# Substitutions in a nanobody designed against Clostridium Prp

The target was the ribosomal processing cysteine protease Prp from an unclassified Clostridium.

Target sequence: MTTVHIGACAVELKGHADAPRNEQDHDLVCAAISALTCTLAEVVRRAYVAGALLCEPQIKISPGNVCICCAPMANESTVLAAFTFFRCGMEILAESYPGHIQIS

Starting nanobody, numbered sequentially along the chain: QVQLVESGGGLVQAGDSLTLSCAASGRTDNIYAMGWFRQHPGKEREFVASIGFKGSRTYYADSVKGRFTISRDDVKNMVYLQMNSLKPEDTAVYYCAAASLVKSKNIAEFVIYWGQGTQVTVSS

Folding the sequences together gives this model.
Amino acid sequence: MTTVHIGACAVELKGHADAPRNEQDHDLVCAAISALTCTLAEVVRRAYVAGALLCEPQIKISPGNVCICCAPMANESTVLAAFTFFRCGMEILAESYPGHIQIS
Amino acid sequence: QVQLVESGGGLVQAGDSLTLSCAASGRTDNIYAMGWFRQHPGKEREFVASIGFKGSRTYYADSVKGRFTISRDDVKNMVYLQMNSLKPEDTAVYYCAAASLVKSKNIAEFVIYWGQGTQVTVSS
């Protein structure tokens, strides 16, 4: 079970380290989560390099723990769209794989 | 909460210099950046300059590069905008902004605080 908290420019994911309940679905869900989180982190990193953020973003990605948050400038829309995309992706996964993702 | 107070605005002639100051008070230990935005009459706020508090990185809008310099005093939680070679198109209300990291039980987020603004008028 992965617990997901999502704000406008912030996400926090915590998974538990226990053995998966369904190895095939668990592997698929973990791969999908990793793709979404790594992509979001990369969009945020590129925004920082481009000068679109007010300060250095907080990006911490480790097994069972993901924290990504940033402060985009008021006219920046790419980062906001990426966070919206991330929320939609997590919602789709939560509906498709009940018991694997809880969004708060 | 963070409160921001701007000062140093006024009326100057084209070519003059002016220094804006911004004082931060309240929960200032979590400020990661401060900066300046400006709003021309009838326009949206636009970015002017920012400075990071967890590093030395500064950013400037193209329209002010080489003329404006942002700096900070960590002890006083002050940020300064030195504005040189002022032009009539620099006339605007200048707002101080701060990005503060706020941690709740489940998520860390940046919150942006704004000052009330200070008028800068540059006459030709």

All structures and outcomes here are computed, and none was checked by experiment.

## Step 1: N106->Y/I107->S/F110->L

These CDR3 substitutions were predicted to diminish binding greatly. In the starting design, binder N106 lay against target H5, I107 covered target H5, I6, A10, V11 and E12, and F110 rested on target C55, Q58, C69, C70 and A71. The variant could not be placed reliably. Shrinking two broadly packed hydrophobic side chains probably cost too much, though no single substitution could be blamed. The starting design remained the template, the best design so far.

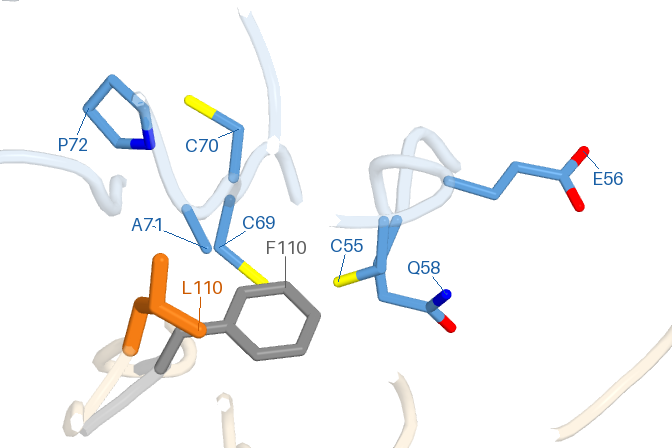
F110->L laid onto the earlier pose near target C55, Q58 and C69 to P72, with the old side chain gray, the new one orange and target residues blue. Only one of the repeated predictions is pictured each time, with dashes for its possible hydrogen bonds; the text goes by what most predictions agree on, which may be fewer bonds.

## Step 2: S50->T/L101->R/A108->E

Predicted affinity was lower, and the template stood. In CDR3, R101 hydrogen-bonded to target Q58 where leucine had packed, while E108, like alanine, only grazed target A10, E12 and C69. T50 in CDR2 stayed marginal. Binder Y32 and Y59 gained hydrogen bonds to the target backbone, but packing was lost at target Q58, Y48 and A10. Placing a carboxylate near target E12 may also have been unfavorable.

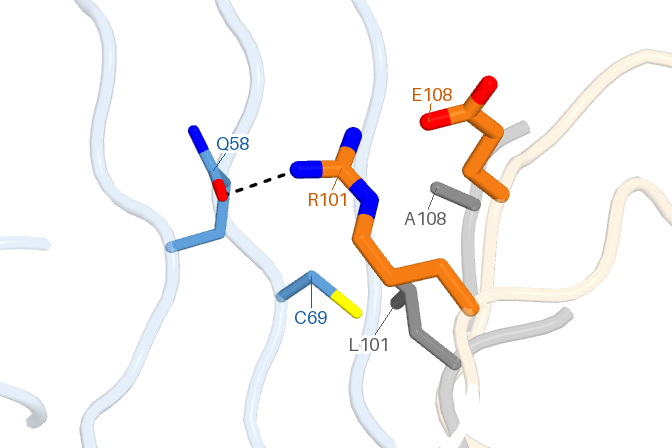
A108->E and L101->R beside target Q58 and C69.

## Step 3: Y32->F/R57->S/Y59->L

This variant was predicted to bind far more weakly and was dropped. Y32 in CDR1 had packed against target C55 and Q58, while in CDR2, R57 had leaned on target Y48 and Y59 on target G51. No dependable pose emerged. Both tyrosine hydroxyls and the arginine's long reach disappeared together, so their contributions could not be separated.

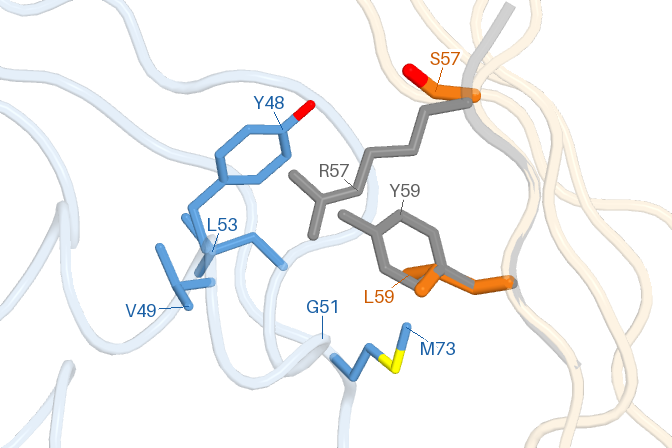
Y59->L and R57->S overlaid on the earlier pose, with target Y48, V49, G51, L53 and M73.

## Step 4: A33->G/G55->N/A108->L

The combination was predicted to stabilize the complex and became the template. In CDR3, L108 packed against target C67 and C69, nonpolar strand residues well suited to leucine, where alanine had made only light contact. In CDR2, N55 hydrogen-bonded to target Y48, whereas glycine had no lasting partner. G33 in CDR1 gave up alanine's packing on target C55. Binder Y59 also gained a hydrogen bond to the backbone of target Y48, while E109 loosened from target A10. The new contacts plausibly outweighed the losses.

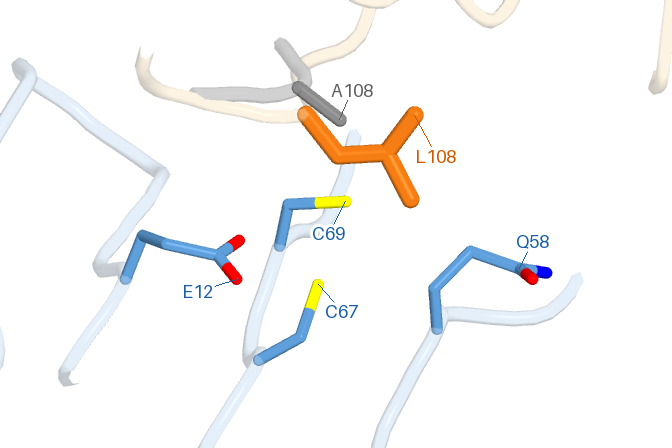
A108->L among target E12, Q58, C67 and C69.

## Step 5: N106->H/E109->L/F110->S

Predicted affinity fell sharply, leaving the template in place. The nanobody shifted: H106 lost target H5, L109 packed on target A8, and S110 traded the ring's broad contact for packing on target C9 and a hydrogen bond to the backbone of target C70. Binder R57 and Y59 lost their hydrogen bonds to the target helix. A small polar residue at 110 may have been unable to hold the original orientation.

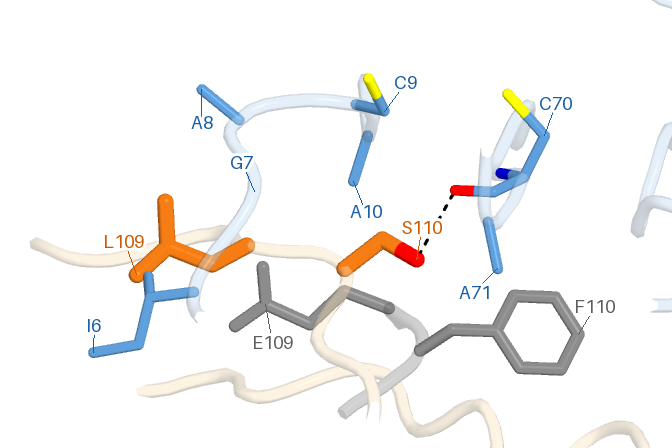
F110->S and E109->L with target I6 to A10, C70 and A71.

## Step 6: G35->D/S50->A/F110->D

These substitutions were predicted to destabilize the complex severely and were discarded. Binder G35 in CDR1 and S50 in CDR2 had only brushed target L54, with S50 also near target M73. The variant had no trustworthy placement. Aspartates facing that leucine and the largely nonpolar patch under binder F110 would have had to shed water with little compensation, a likely cause.

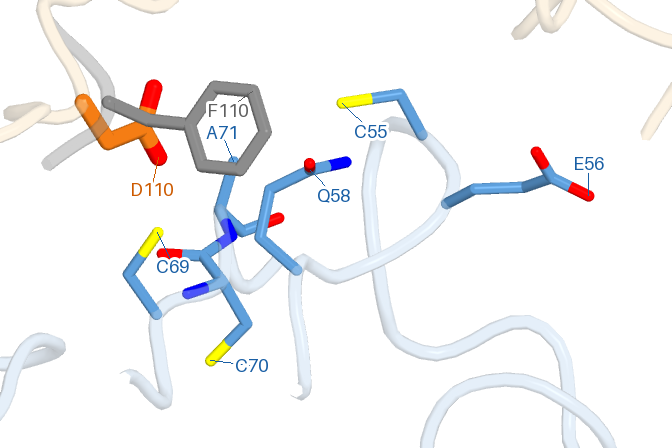
F110->D superposed on the earlier pose, beside target C55, E56, Q58 and C69 to A71.

## Step 7: N106->G

Predicted affinity was essentially unchanged, so the template kept asparagine. Glycine gave up this CDR3 position's packing on target H5 and only skimmed target E12. Binder R57 also lost its hydrogen bond to the backbone of target V49. Neither contact appeared essential.

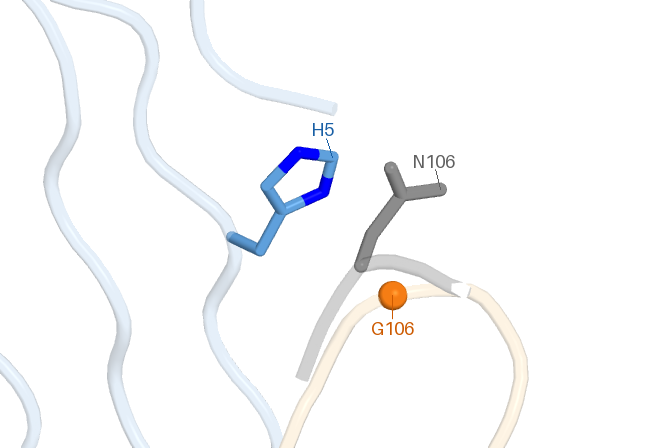
N106->G next to target H5.

## Step 8: Y32->F

This single substitution was predicted to diminish binding drastically, and tyrosine stayed. Binder Y32 had packed on target C55, but with phenylalanine the complex could not be modelled with confidence. Only a hydroxyl had been removed, and the template's contacts did not explain its importance. The result did suggest that Y32->F alone could have accounted for step 3.

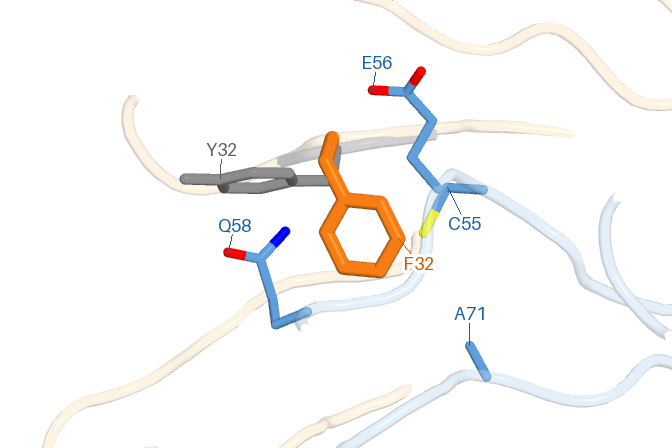
Y32->F laid onto the earlier pose, with target C55, E56, Q58 and A71.

## Step 9: G33->L

With leucine here, the nanobody was predicted to bind much more weakly, and the template was retained. G33 in CDR1 had sat lightly against target L54 and C55, and the variant found no convincing pose. Since alanine had fitted in the starting design, the likely problem was too little room for a branched side chain.

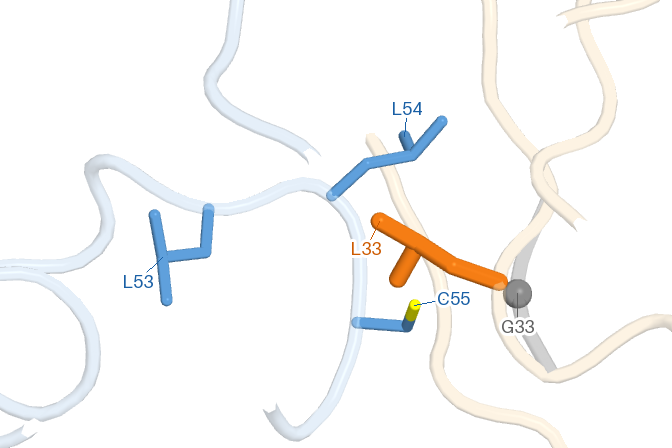
G33->L overlaid on the earlier pose, beside target L53, L54 and C55.

## Step 10: M34->Y/S50->G/N55->K

Predicted affinity was far lower, and none of these was kept. Binder positions 34 and 50 lost their light contact with target L54, and K55 did not replace asparagine's hydrogen bond to target Y48. Binder Y59 also let go of the backbone of target Y48. Framework F37 gained packing on target L54, apparently too little to offset the loosened hold on the helix.

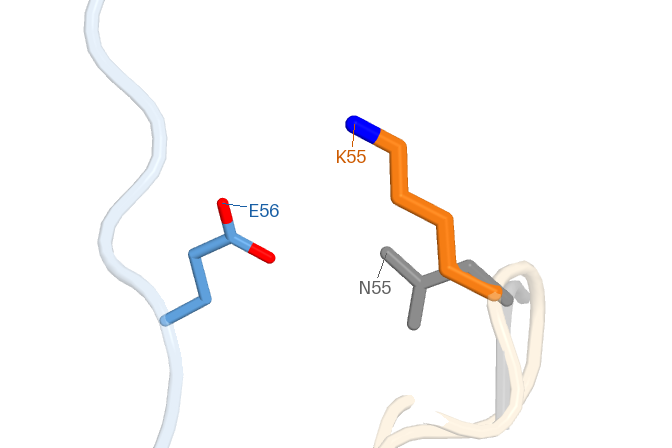
N55->K near target E56, with the old binder laid onto the new pose.

## Step 11: L101->F

Phenylalanine was predicted to destabilize the complex greatly, so leucine remained. L101 in CDR3 had packed against target Q58, whereas the variant's position on the target was uncertain. Both side chains are hydrophobic, which pointed to shape: a wide, rigid ring may not have fitted where leucine did.

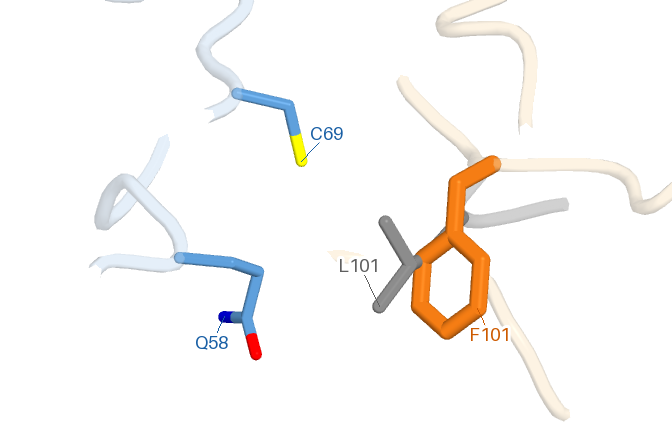
L101->F superposed on the earlier pose, near target Q58 and C69.

## Step 12: Y32->R/A99->V/F110->I

Much weaker binding was predicted, and the template carried on. The substitutions removed the binder's aromatic rings from around target C55 and enlarged A99, a CDR3 residue packed against target L54. No reliable pose resulted. Given step 8, losing Y32 may have sufficed, so this said little about valine or isoleucine individually.

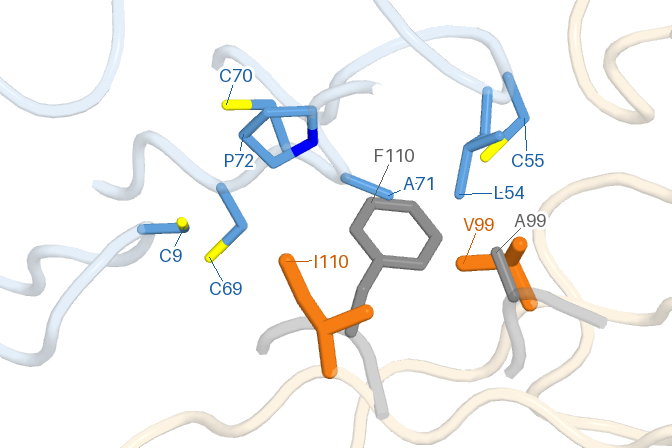
F110->I and A99->V with target C9, L54, C55 and C69 to P72.

## Step 13: M34->S

Serine was predicted to boost binding, and this variant became the template. Like methionine, S34 in CDR1 made only glancing contact with target L54. The differences lay elsewhere: binder K54 formed a salt bridge with target E56, although binder K103 approached the like-charged target K14 and R57 lost its hydrogen bond to the backbone of target V49. Position 34 usually points into a nanobody's core, so a smaller residue may have let the neighboring loops settle differently.

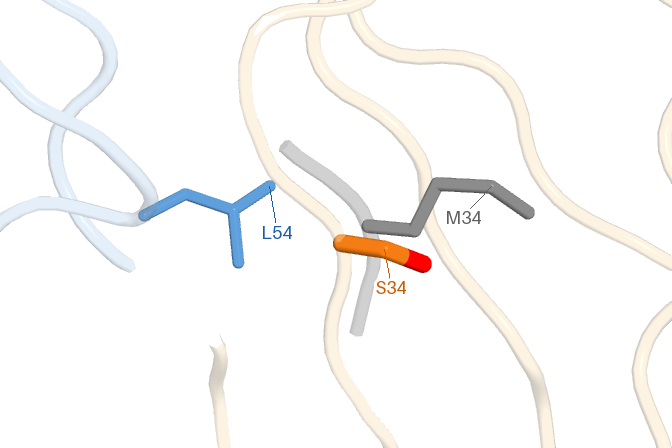
M34->S near target L54.

## Step 14: R57->K/A99->R/F110->L

These substitutions were predicted to lower affinity steeply and were set aside. The original binder residues had packed on target Y48, target L54 and the patch around target C69, respectively, and the variant could not be positioned with any certainty. R57->K preserved charge, making the likelier culprits a bulky arginine beside target L54 and the missing ring at 110.

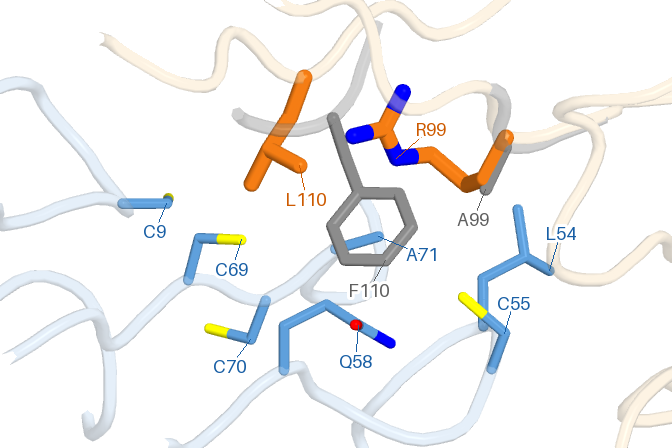
F110->L and A99->R laid onto the earlier pose, with target C9, L54, C55, Q58 and C69 to A71.

## Step 15: L101->K/L108->I/I112->S

This CDR3 variant was predicted to bind more weakly and did not replace the template. K101 exchanged packing for a hydrogen bond to target Q58, as arginine had in step 2. I108 kept target C67 and added C69, while S112 lost faint contacts with target L54 and A71. Despite new contacts with target N75 and A10, binder K54 lost its salt bridge and Y59 released target V49, which may have tipped the balance.

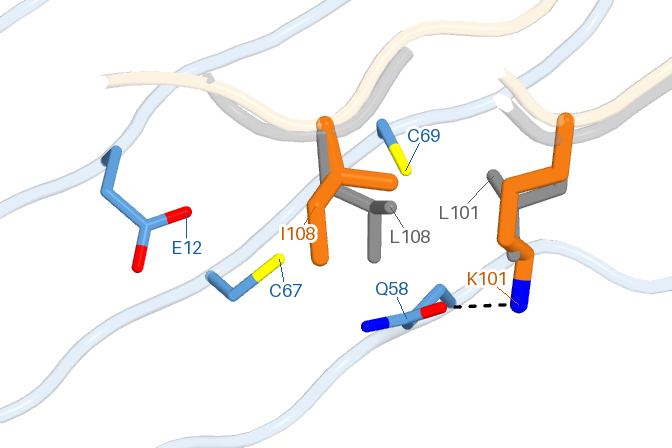
L108->I and L101->K among target E12, Q58, C67 and C69.

## Step 16: G52->H

Predicted binding stayed about level, and the template kept glycine. Where this CDR2 residue had just grazed target L54 and C55, histidine packed on both and on Y48, and hydrogen-bonded to the backbone of target L53 and L54. However, binder R57 and Y59 lost contacts with target Y48, and F37 left target M73. The gains and losses seemed to cancel.

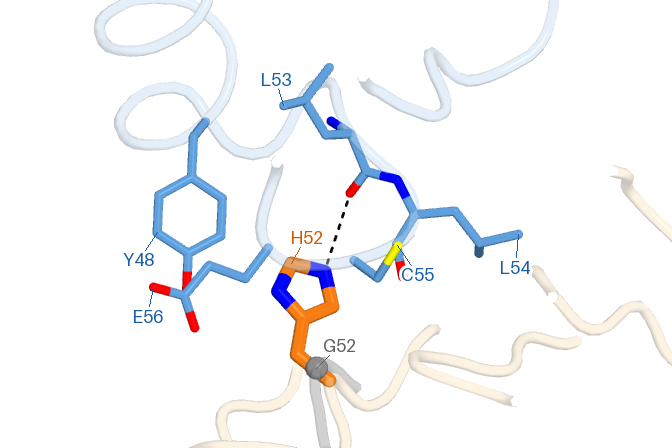
G52->H with target Y48 and L53 to E56.

## Step 17: S34->L/G52->S/E109->L

The combination was predicted to diminish binding and was not adopted. All three binder positions remained peripheral: L34 near target L54, S52 near target Y48 and E56, and L109 near target A10 and C69. Binder L108 packed more widely, but K54 lost its packing on target E56, and Y59 its hydrogen bonds to the helix. Restoring bulk at 34 may have undone the benefit of step 13.

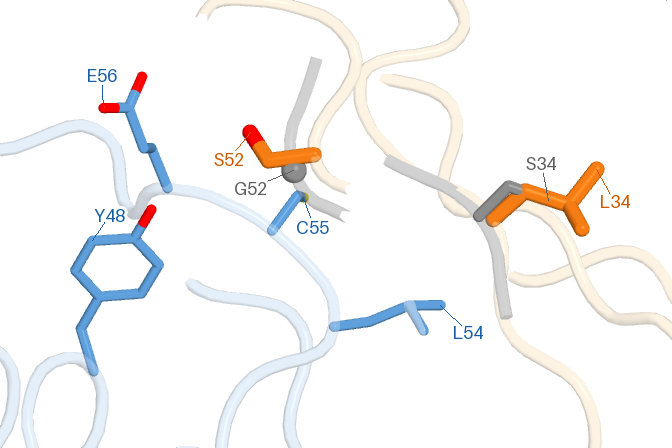
G52->S and S34->L beside target Y48, L54, C55 and E56.

## Step 18: I107->L

Predicted affinity hardly moved, and isoleucine was retained. Leucine at this CDR3 position still covered target H5, A10 and V11, though not I6, suggesting that the surface accepted either aliphatic shape. Binder K54 lost its salt bridge to target E56 and Y59 its packing on target V49, so neither seemed indispensable.

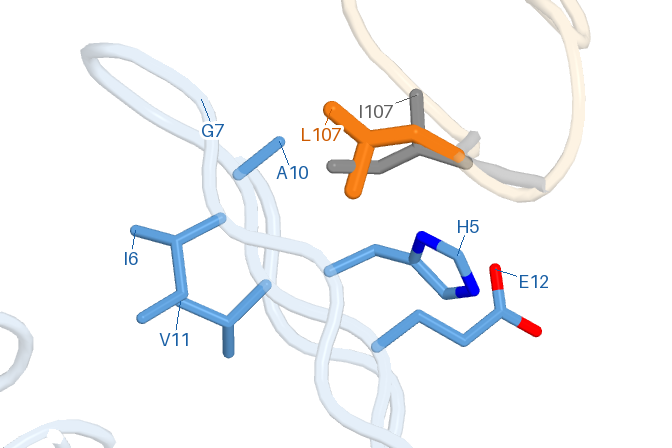
I107->L against target H5, I6, G7 and A10 to E12.

## What the predictions favor against Prp

The best design came from step 13 and carried A33->G/M34->S/G55->N/A108->L. It was predicted to bind far more tightly than the starting nanobody, with a confidently modelled interface.

Final sequence: QVQLVESGGGLVQAGDSLTLSCAASGRTDNIYGSGWFRQHPGKEREFVASIGFKNSRTYYADSVKGRFTISRDDVKNMVYLQMNSLKPEDTAVYYCAAASLVKSKNILEFVIYWGQGTQVTVSS

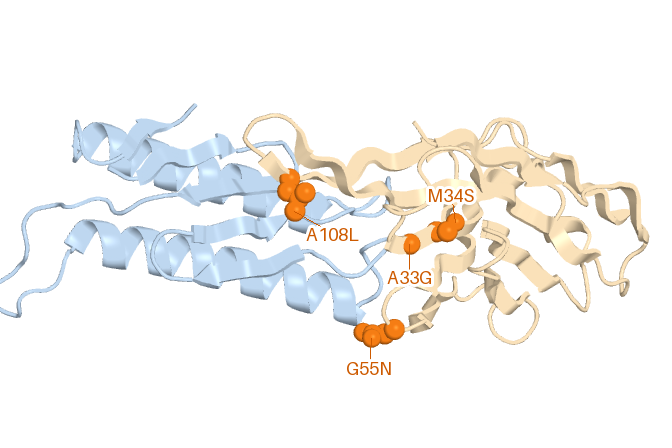
The final complex, with the target pale blue, the binder pale orange and side chains that differ from the start as orange spheres.

The predictions favor a hydrophobic CDR3 against the target's strands: isoleucine or leucine at binder 107 over target H5, A10 and V11, leucine at 108 against target C67, leucine at 101 against target Q58, and phenylalanine at 110 across target C55, Q58 and C69 to A71. Every variant lacking F110 had much lower predicted affinity, although each carried other substitutions too.

Around target L54 and C55, they favor tyrosine at binder 32 and small residues at 33 and 99, with serine at 34 probably acting indirectly. Binder R57 and Y59 hold the target helix at Y48 to A50, with Y59 hydrogen-bonding to its backbone. Framework F37 and F47 cover target M73, and binder K54 pairs with target E56. Binder 106 tolerates glycine, and 52 histidine.

The clearest things to avoid are phenylalanine at binder 32 or 101 and leucine at 33, each predicted to be very damaging alone. Less certainly, the predictions disfavor charged or small polar residues in place of the hydrophobic CDR3 contacts, and new hydrogen bonds gained at the expense of existing packing.